Designing a Minibinder Against a Nitrous Oxide Reduction Protein

The starting design was a 65-residue minibinder whose two helices lay against a loop-rich surface of a nitrous oxide reduction protein from Bacillales.

Starting design: SAAERARLEARLAELERQHREENEDEREVAQYVPGGSPEAEYYEEYFVKALGELMKQIREVRAQL

Target, possibly a single domain of the protein: MKKKIWLAGAMATSLLLSACGDKSFEARDINPATDICKICNMSVAAEKYAAQVALANGDYETFDDIGCLMEYYTKTDKKQIGEAFVKDFSGDTWVNVETAIYVSDKEISTPMSYGVIAFKTKEEAQQFIDSEGKGKVITFDEVKAMDWSGHA

Modelled complex:
Amino acid sequence: MKKKIWLAGAMATSLLLSACGDKSFEARDINPATDICKICNMSVAAEKYAAQVALANGDYETFDDIGCLMEYYTKTDKKQIGEAFVKDFSGDTWVNVETAIYVSDKEISTPMSYGVIAFKTKEEAQQFIDSEGKGKVITFDEVKAMDWSGHA
Amino acid sequence: SAAERARLEARLAELERQHREENEDEREVAQYVPGGSPEAEYYEEYFVKALGELMKQIREVRAQL
Repeated sequence: MKKKIWLAGAMATSLLLSACGDKSFEARDINPATDICKICNMSVAAEKYAAQVALANGDYETFDDIGCLMEYYTKTDKKQIGEAFVKDFSGDTWVNVETAIYVSDKEISTPMSYGVIAFKTKEEAQQFIDSEGKGKVITFDEVKAMDWSGHA
Repeated sequence: SAAERARLEARLAELERQHREENEDEREVAQYVPGGSPEAEYYEEYFVKALGELMKQIREVRAQL
């Protein structure tokens, strides 16, 4: 990077490699009055349960429950997905779907009753579990291993 | 039996109607309540519980059909 820029005329190839792999996707703001879950067609009003996908083409899809995101995710050609995000339940940030920490329990109320919520950190996830007396920390790999077909 | 199935289908239709009404009410509230306010958090908690409970009941009835 800096070496490539330092060699600007001669060694721009590293910048090209970085540019080829460096498409940047960002979560967008949710509008609860207008945003509709792609899977269940319900309003995306409860943002701390919500998810979204920035599509490779620059469009977005939104979801009112992580279970709806996962149904979409498993049905969609991954080439169409730029980046998927879940809302940090205890904060104001969108977190990459693969790095988020998940808490799962049938007793956790979610808009579609999938009972999965996301956190930016394991500490926040554990604080929720301790406060609510329910939930189990799971990883994105464990979320993907669940059966999301036909749940809506 | 045909009578039992008809009863379950009627229950399902009513639950699906209630679920749509709660979702419409949620969308309406979202238009008028500023995000991040204490009022918004109250309504969010209400609707998440109401929609989630209706969805549980819908799935329970569907499983019997």

On binder helix 1, H19 and N23 rested against target M42, while E26, R27, A30 and Q31 met target A45, S43, P32 and A33, respectively. On helix 2, E44 formed a salt bridge with target K48, V48 nestled among target Y49, S109, T110 and P111, and the G52 backbone hydrogen-bonded to target S113. Farther along, binder M55, K56 and R59 engaged the target loop from M112 to Y114.

Each mutant was made from, and compared with, the best design so far, called the incumbent; mutations always refer to the binder. All structures and binding effects here were calculated, and only experiments could confirm them.

(1) G52I+R62E left predicted affinity about unchanged. Position 52 traded its backbone hydrogen bond to target S113 for contact with target Y49, S109, T110 and P111, while position 62 had no lasting partner before or after. Binder N23 and E26 gained hydrogen bonds to target S43, but binder E44 lost its salt bridge. Gains and losses may have cancelled, and the starting design remained the incumbent.

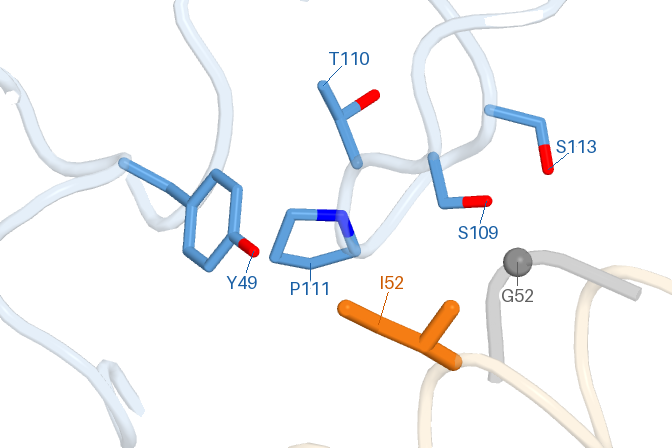
G52I beside target Y49, S109, T110, P111 and S113, with the old side chain gray, the new one orange and target residues blue. These views use one predicted model apiece and draw its polar contacts as dashes; the text goes by what most predictions agree on, which may be fewer bonds.

(2) E16Q+A30L was favored by the calculation and became the incumbent. Position 16, previously without a steady partner, now grazed target A152. The larger side chain at 30 lay against target A45 instead of P32, and binder M55 and R59 gained contacts with target H151 and G150, respectively, although the salt bridge from binder E44 disappeared. Leucine may have covered its small nonpolar patch more fully, but neither mutation was tested alone.

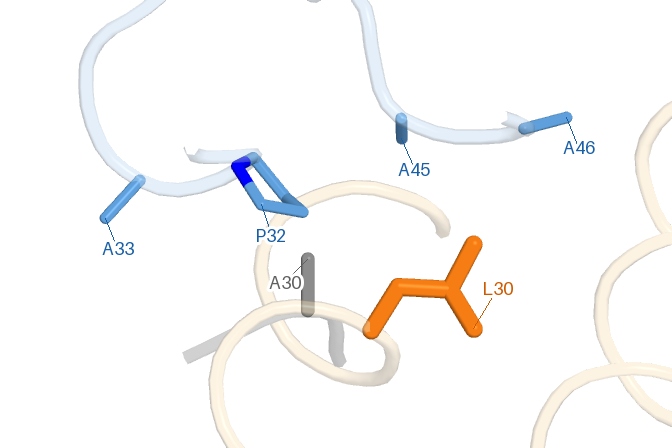
A30L with target P32, A33, A45 and A46.

(3) With E44H, predicted affinity fell, and glutamate was retained. Histidine still touched target A46, but binder L30 and Q31 lost contact with target A45 and A33, respectively. Replacing a flexible acid with a ring near the positive target K48 may have shifted the seating of both helices.

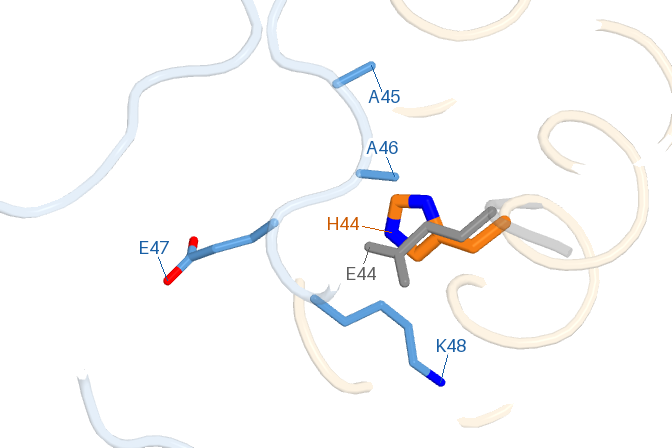
E44H with target A45, A46, E47 and K48.

(4) E22I raised predicted affinity and was carried forward. Neither side chain at this helix 1 position touched the target consistently. Elsewhere, binder E44 regained contact with target K48, and binder M55 lost target H151. These contacts do not readily explain the gain.

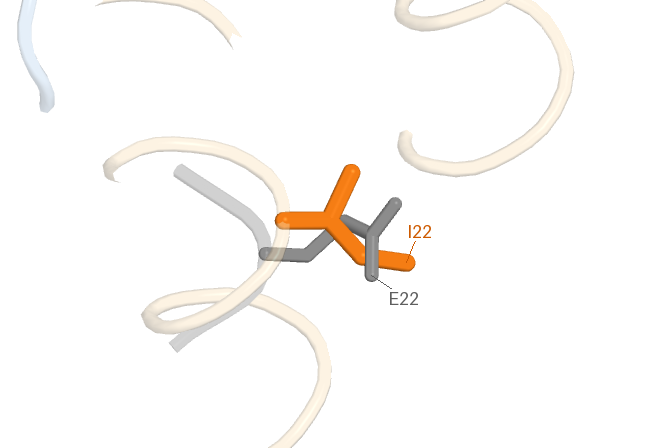
E22I, with no target residue near enough to be drawn.

(5) H19I+R59A was strongly disfavored by the calculation and was dropped. The mutant could not be placed reliably on the target. In the incumbent, H19 lay against target M42 and hydrogen-bonded to the backbone of target P111, while R59 bonded to that of target M112. Neither new side chain can form such bonds, so each helix plausibly lost an anchor, though their shares in the loss could not be separated.

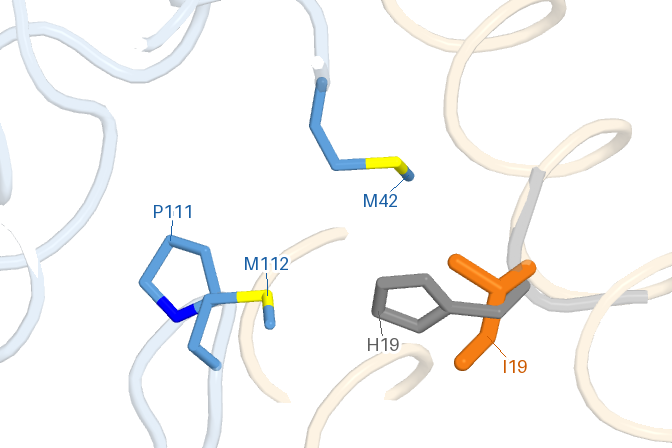
H19I, laid onto the incumbent's pose, with target M42, P111 and M112.

(6) Predicted affinity rose with E41W, which joined the incumbent. Glutamate at this helix 2 position had made no persistent contact, whereas tryptophan reached target K48, S90 and G91. Binder E44 and R59 also gained hydrogen bonds to the target backbone at K48 and H151, respectively. The broad indole ring probably extended the interface by covering the lysine's hydrocarbon stem and the small loop residues nearby.

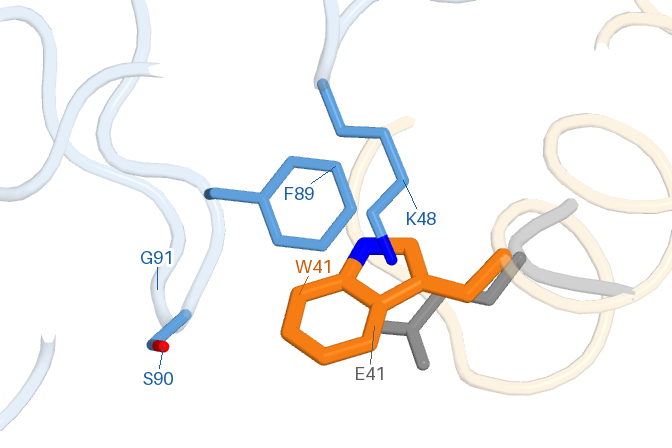
E41W with target K48, F89, S90 and G91.

(7) V48K sharply lowered predicted affinity and was set aside. No dependable binding geometry emerged. Valine had fitted among target Y49, S109, T110 and P111, where the tyrosine and proline rings suit a compact nonpolar group. Lysine would presumably have forced a long, charged chain into a site with no compensating acid.

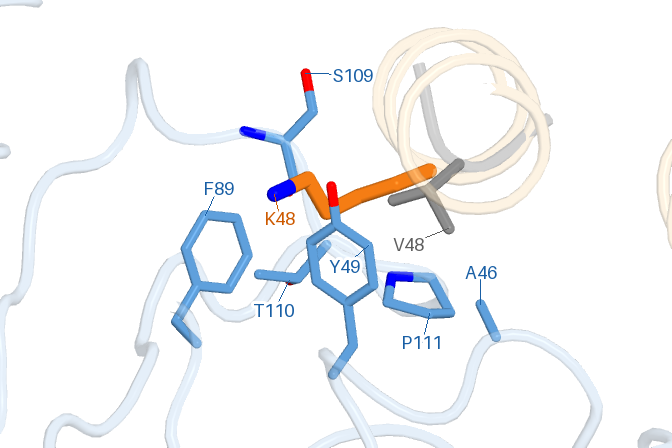
V48K, laid onto the incumbent's pose, with target A46, Y49, F89, S109, T110 and P111.

(8) For E26R, predicted affinity fell steeply, so glutamate stayed. The mutant's position on the target was uncertain. Glutamate on helix 1 had simply rested against target A45, a contact that hardly explains so large an effect. Arginine's greater length or opposite charge may have been responsible.

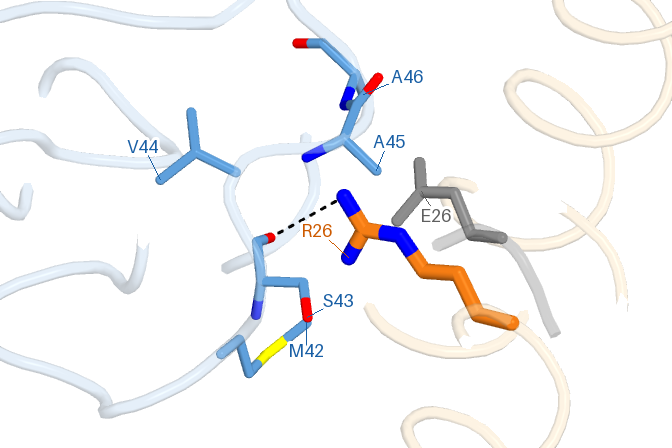
E26R with target M42, S43, V44, A45 and A46.

(9) G52T made little difference to predicted affinity and was not adopted. Threonine gave up glycine's backbone hydrogen bond to target S113, but touched target S109 and S113 and bonded to the backbone of target T110. Binder R59 also rearranged its hydrogen bonds. The small polar side chain apparently returned about as much as it cost.

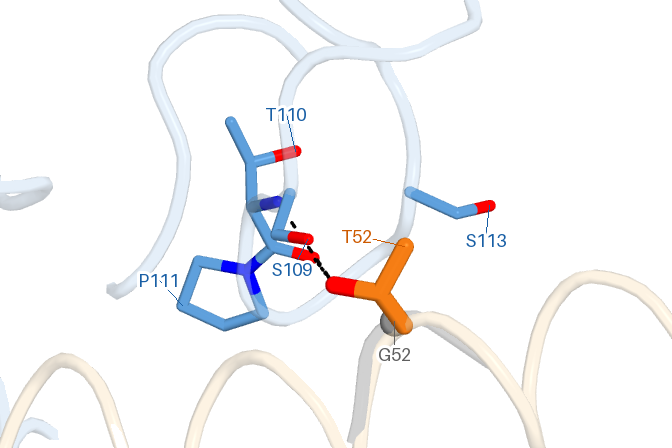
G52T with target S109, T110, P111 and S113.

(10) The calculation strongly disfavored Q31F+R62Y, and the incumbent stood. Phenylalanine kept glutamine's contact with target A33. At 62, arginine had by now come to lie against target A152 and hydrogen-bond to its backbone, whereas tyrosine leaned on target H151. Binder L30, W41 and E44 also lost contacts. Losing the arginine's bond or adding a rigid ring at 31 could have unsettled the interface; the pair did not reveal which.

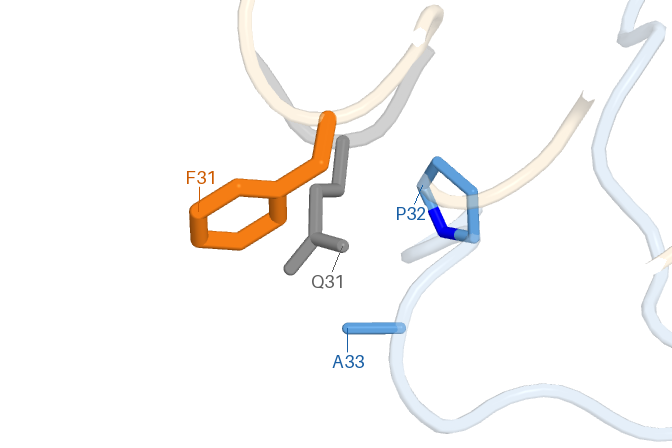
Q31F with target P32 and A33.

(11) N23Q+L30F brought a large fall in predicted affinity and was discarded. Asparagine had touched target M42 and S43 and hydrogen-bonded to the S43 backbone, but glutamine kept only M42. Phenylalanine at 30 retained target A45 and lost P32. Binder H19 also lost its bond to target P111, and binder R27 parted from target P32 and A33, suggesting that helix 1 had shifted.

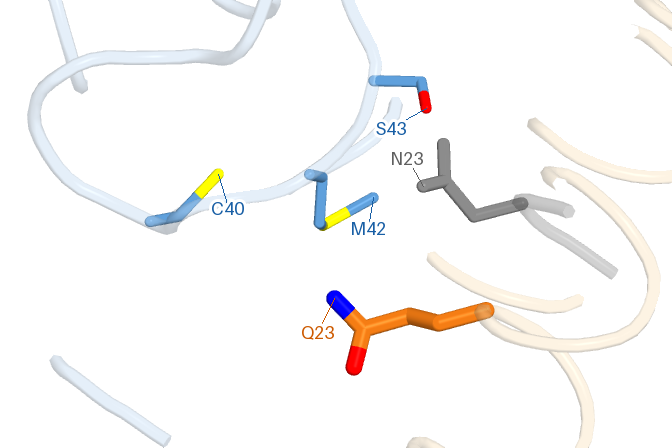
N23Q with target C40, M42 and S43.

(12) N23Q alone was also strongly disfavored by the calculation, and asparagine was kept. The bond to target S43 again vanished, as did that between binder H19 and target P111, and binder L51 and M55 lost contacts on helix 2. The large predicted loss therefore did not require L30F. Glutamine carries the same amide one methylene farther out, so this site probably depended on exact reach.

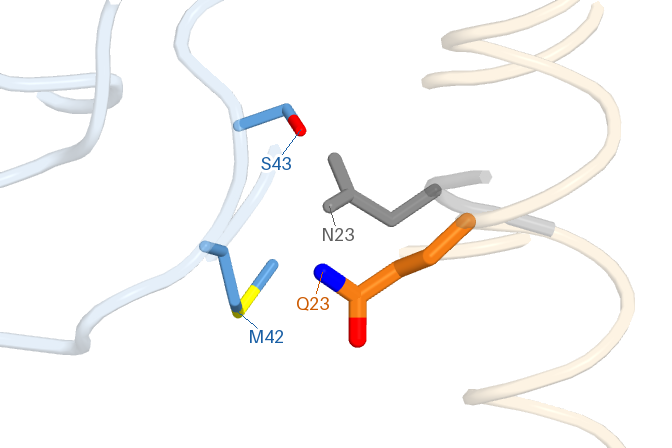
N23Q with target M42 and S43.

(13) With G52L, predicted affinity fell sharply, and glycine remained. Glycine had allowed the backbone of helix 2 to bond to target S113, whereas the mutant found no convincing placement. Size alone is an unlikely explanation, since threonine had been tolerated, as had isoleucine alongside R62E in the starting design. Both branch next to the backbone; leucine branches farther out and may have collided with the target loop.

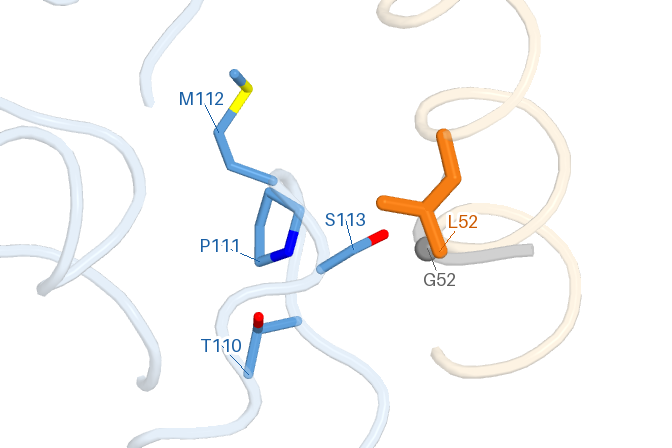
G52L with target T110, P111, M112 and S113.

(14) G35H was essentially neutral in the calculation and was not carried forward. Glycine in the binder's connecting loop had only brushed target E47. Histidine lay against target D29 and I30 and hydrogen-bonded to E47 and the I30 backbone, while binder E44 lost its bond to the target E47 backbone. That loss, or the cost of removing polar groups from water, may have offset the added contacts.

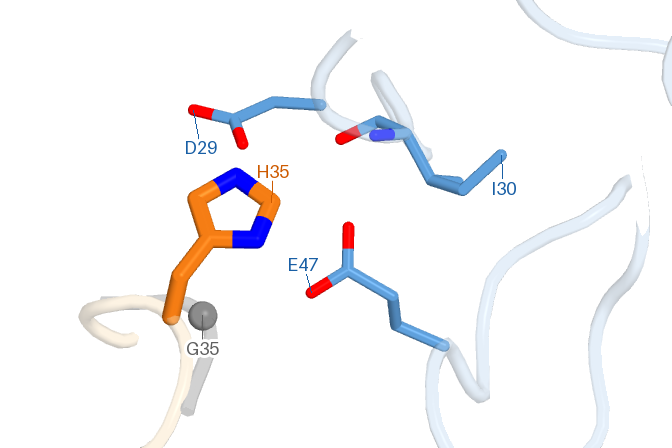
G35H with target D29, I30 and E47.

(15) Predicted affinity held about level with R20F, leaving the incumbent in place. Arginine had no regular target partner, and phenylalanine only skimmed target M42. This helix 1 position seemed too peripheral for a ring to bury much surface.

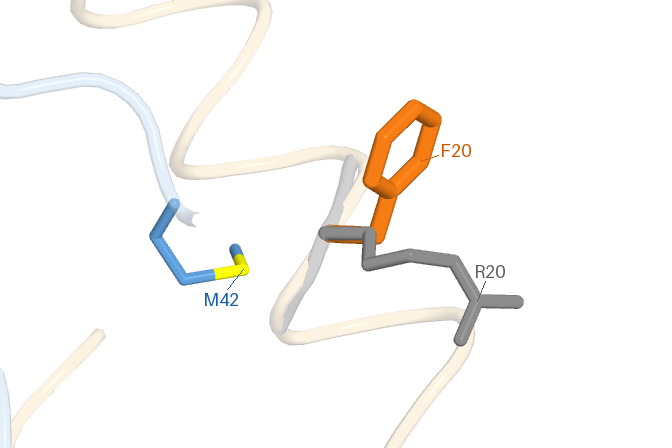
R20F with target M42.

(16) W41L lowered predicted affinity, so tryptophan stayed. Leucine scarcely reached target K48 and no longer covered S90 or G91. The hydrogen bonds from binder E44 and R59 that had arrived with tryptophan disappeared, although binder M55 and R59 found other contacts. The site thus appeared to reward the breadth of the ring more than hydrophobicity alone.

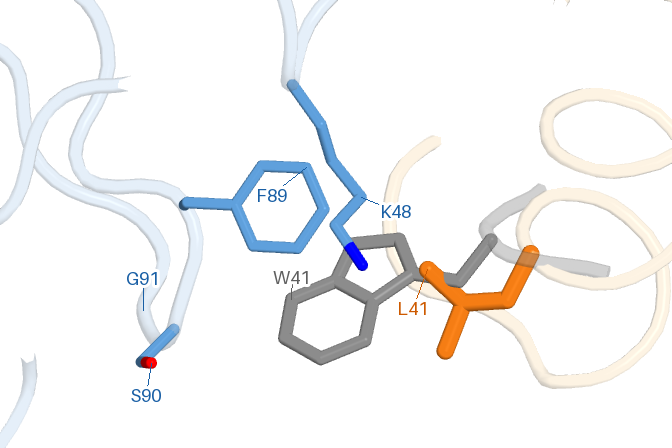
W41L with target K48, F89, S90 and G91.

(17) E45L+R59S was heavily disfavored by the calculation and was rejected. Leucine exchanged a salt bridge with target K48 for glancing contact with target Y49 and F89. Serine only brushed target H151, where arginine had hydrogen-bonded to the target backbone at M112 and H151. Binder G52 also lost its bond to target S113. Both mutants lacking R59 fared very poorly, which suggests it mattered, but each carried another mutation.

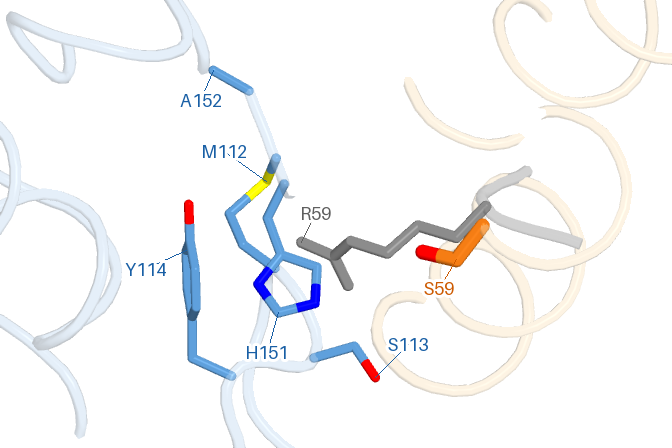
R59S with target M112, S113, Y114, H151 and A152.

(18) With H19L, predicted affinity fell, and histidine was retained. Leucine preserved contact with target M42 but could not hydrogen-bond to the backbone of target P111. Binder E44 and M55 also lost their hold on target K48 and S113, respectively. Histidine probably suited this position because it supplied both a contact surface and a polar group.

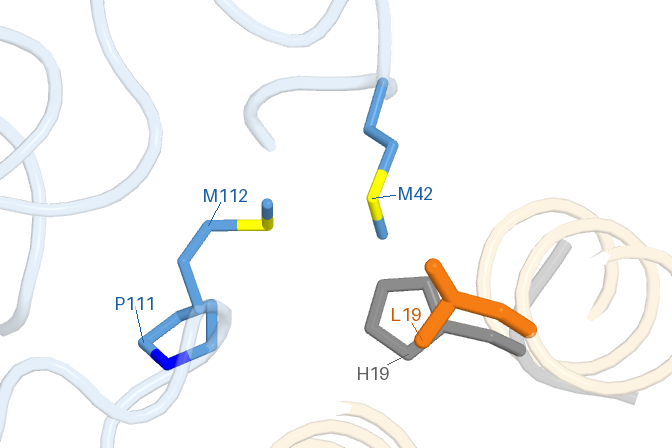
H19L with target M42, P111 and M112.

The best design overall was mutant 6, which carried E16Q+E22I+A30L+E41W. Its predicted affinity was far above that of the starting design, and its interface was modelled with confidence.

Final design: SAAERARLEARLAELQRQHREINEDEREVLQYVPGGSPEAWYYEEYFVKALGELMKQIREVRAQL

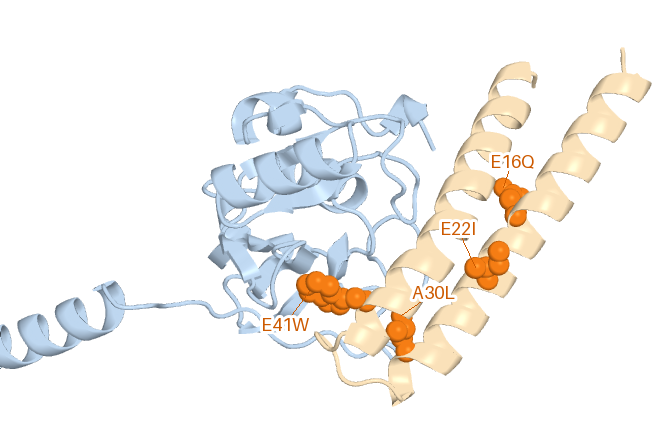
The final complex, with the target pale blue, the binder pale orange and side chains that differ from the start as orange spheres.

Against this target, the predictions favored a binder that combined fitted nonpolar contacts with hydrogen bonds to the backbone of the target's loops. On helix 1, they preferred histidine at 19 for target M42 and P111, and the short amide of asparagine at 23 for target S43. Leucine at 30, near target P32 and A45, was favored together with glutamine at 16, and isoleucine at 22 helped without any steady contact. On helix 2, they favored a broad aromatic ring at 41 over target K48, S90 and G91, and a compact nonpolar residue at 48 against target Y49 and P111. Glycine sufficed at 52, where beta-branched residues were tolerated. Glutamates at 44 and 45 engaged target K48, and arginines at 59 and 62 reached the target backbone, although 45, 59 and 62 were only ever changed in paired mutations.

The calculations argued against lysine at binder position 48, arginine at 26, glutamine at 23, histidine at 44, and leucine at 19, 41 or 52. Added contacts at the margins, from positions 20 and 35, brought no predicted benefit.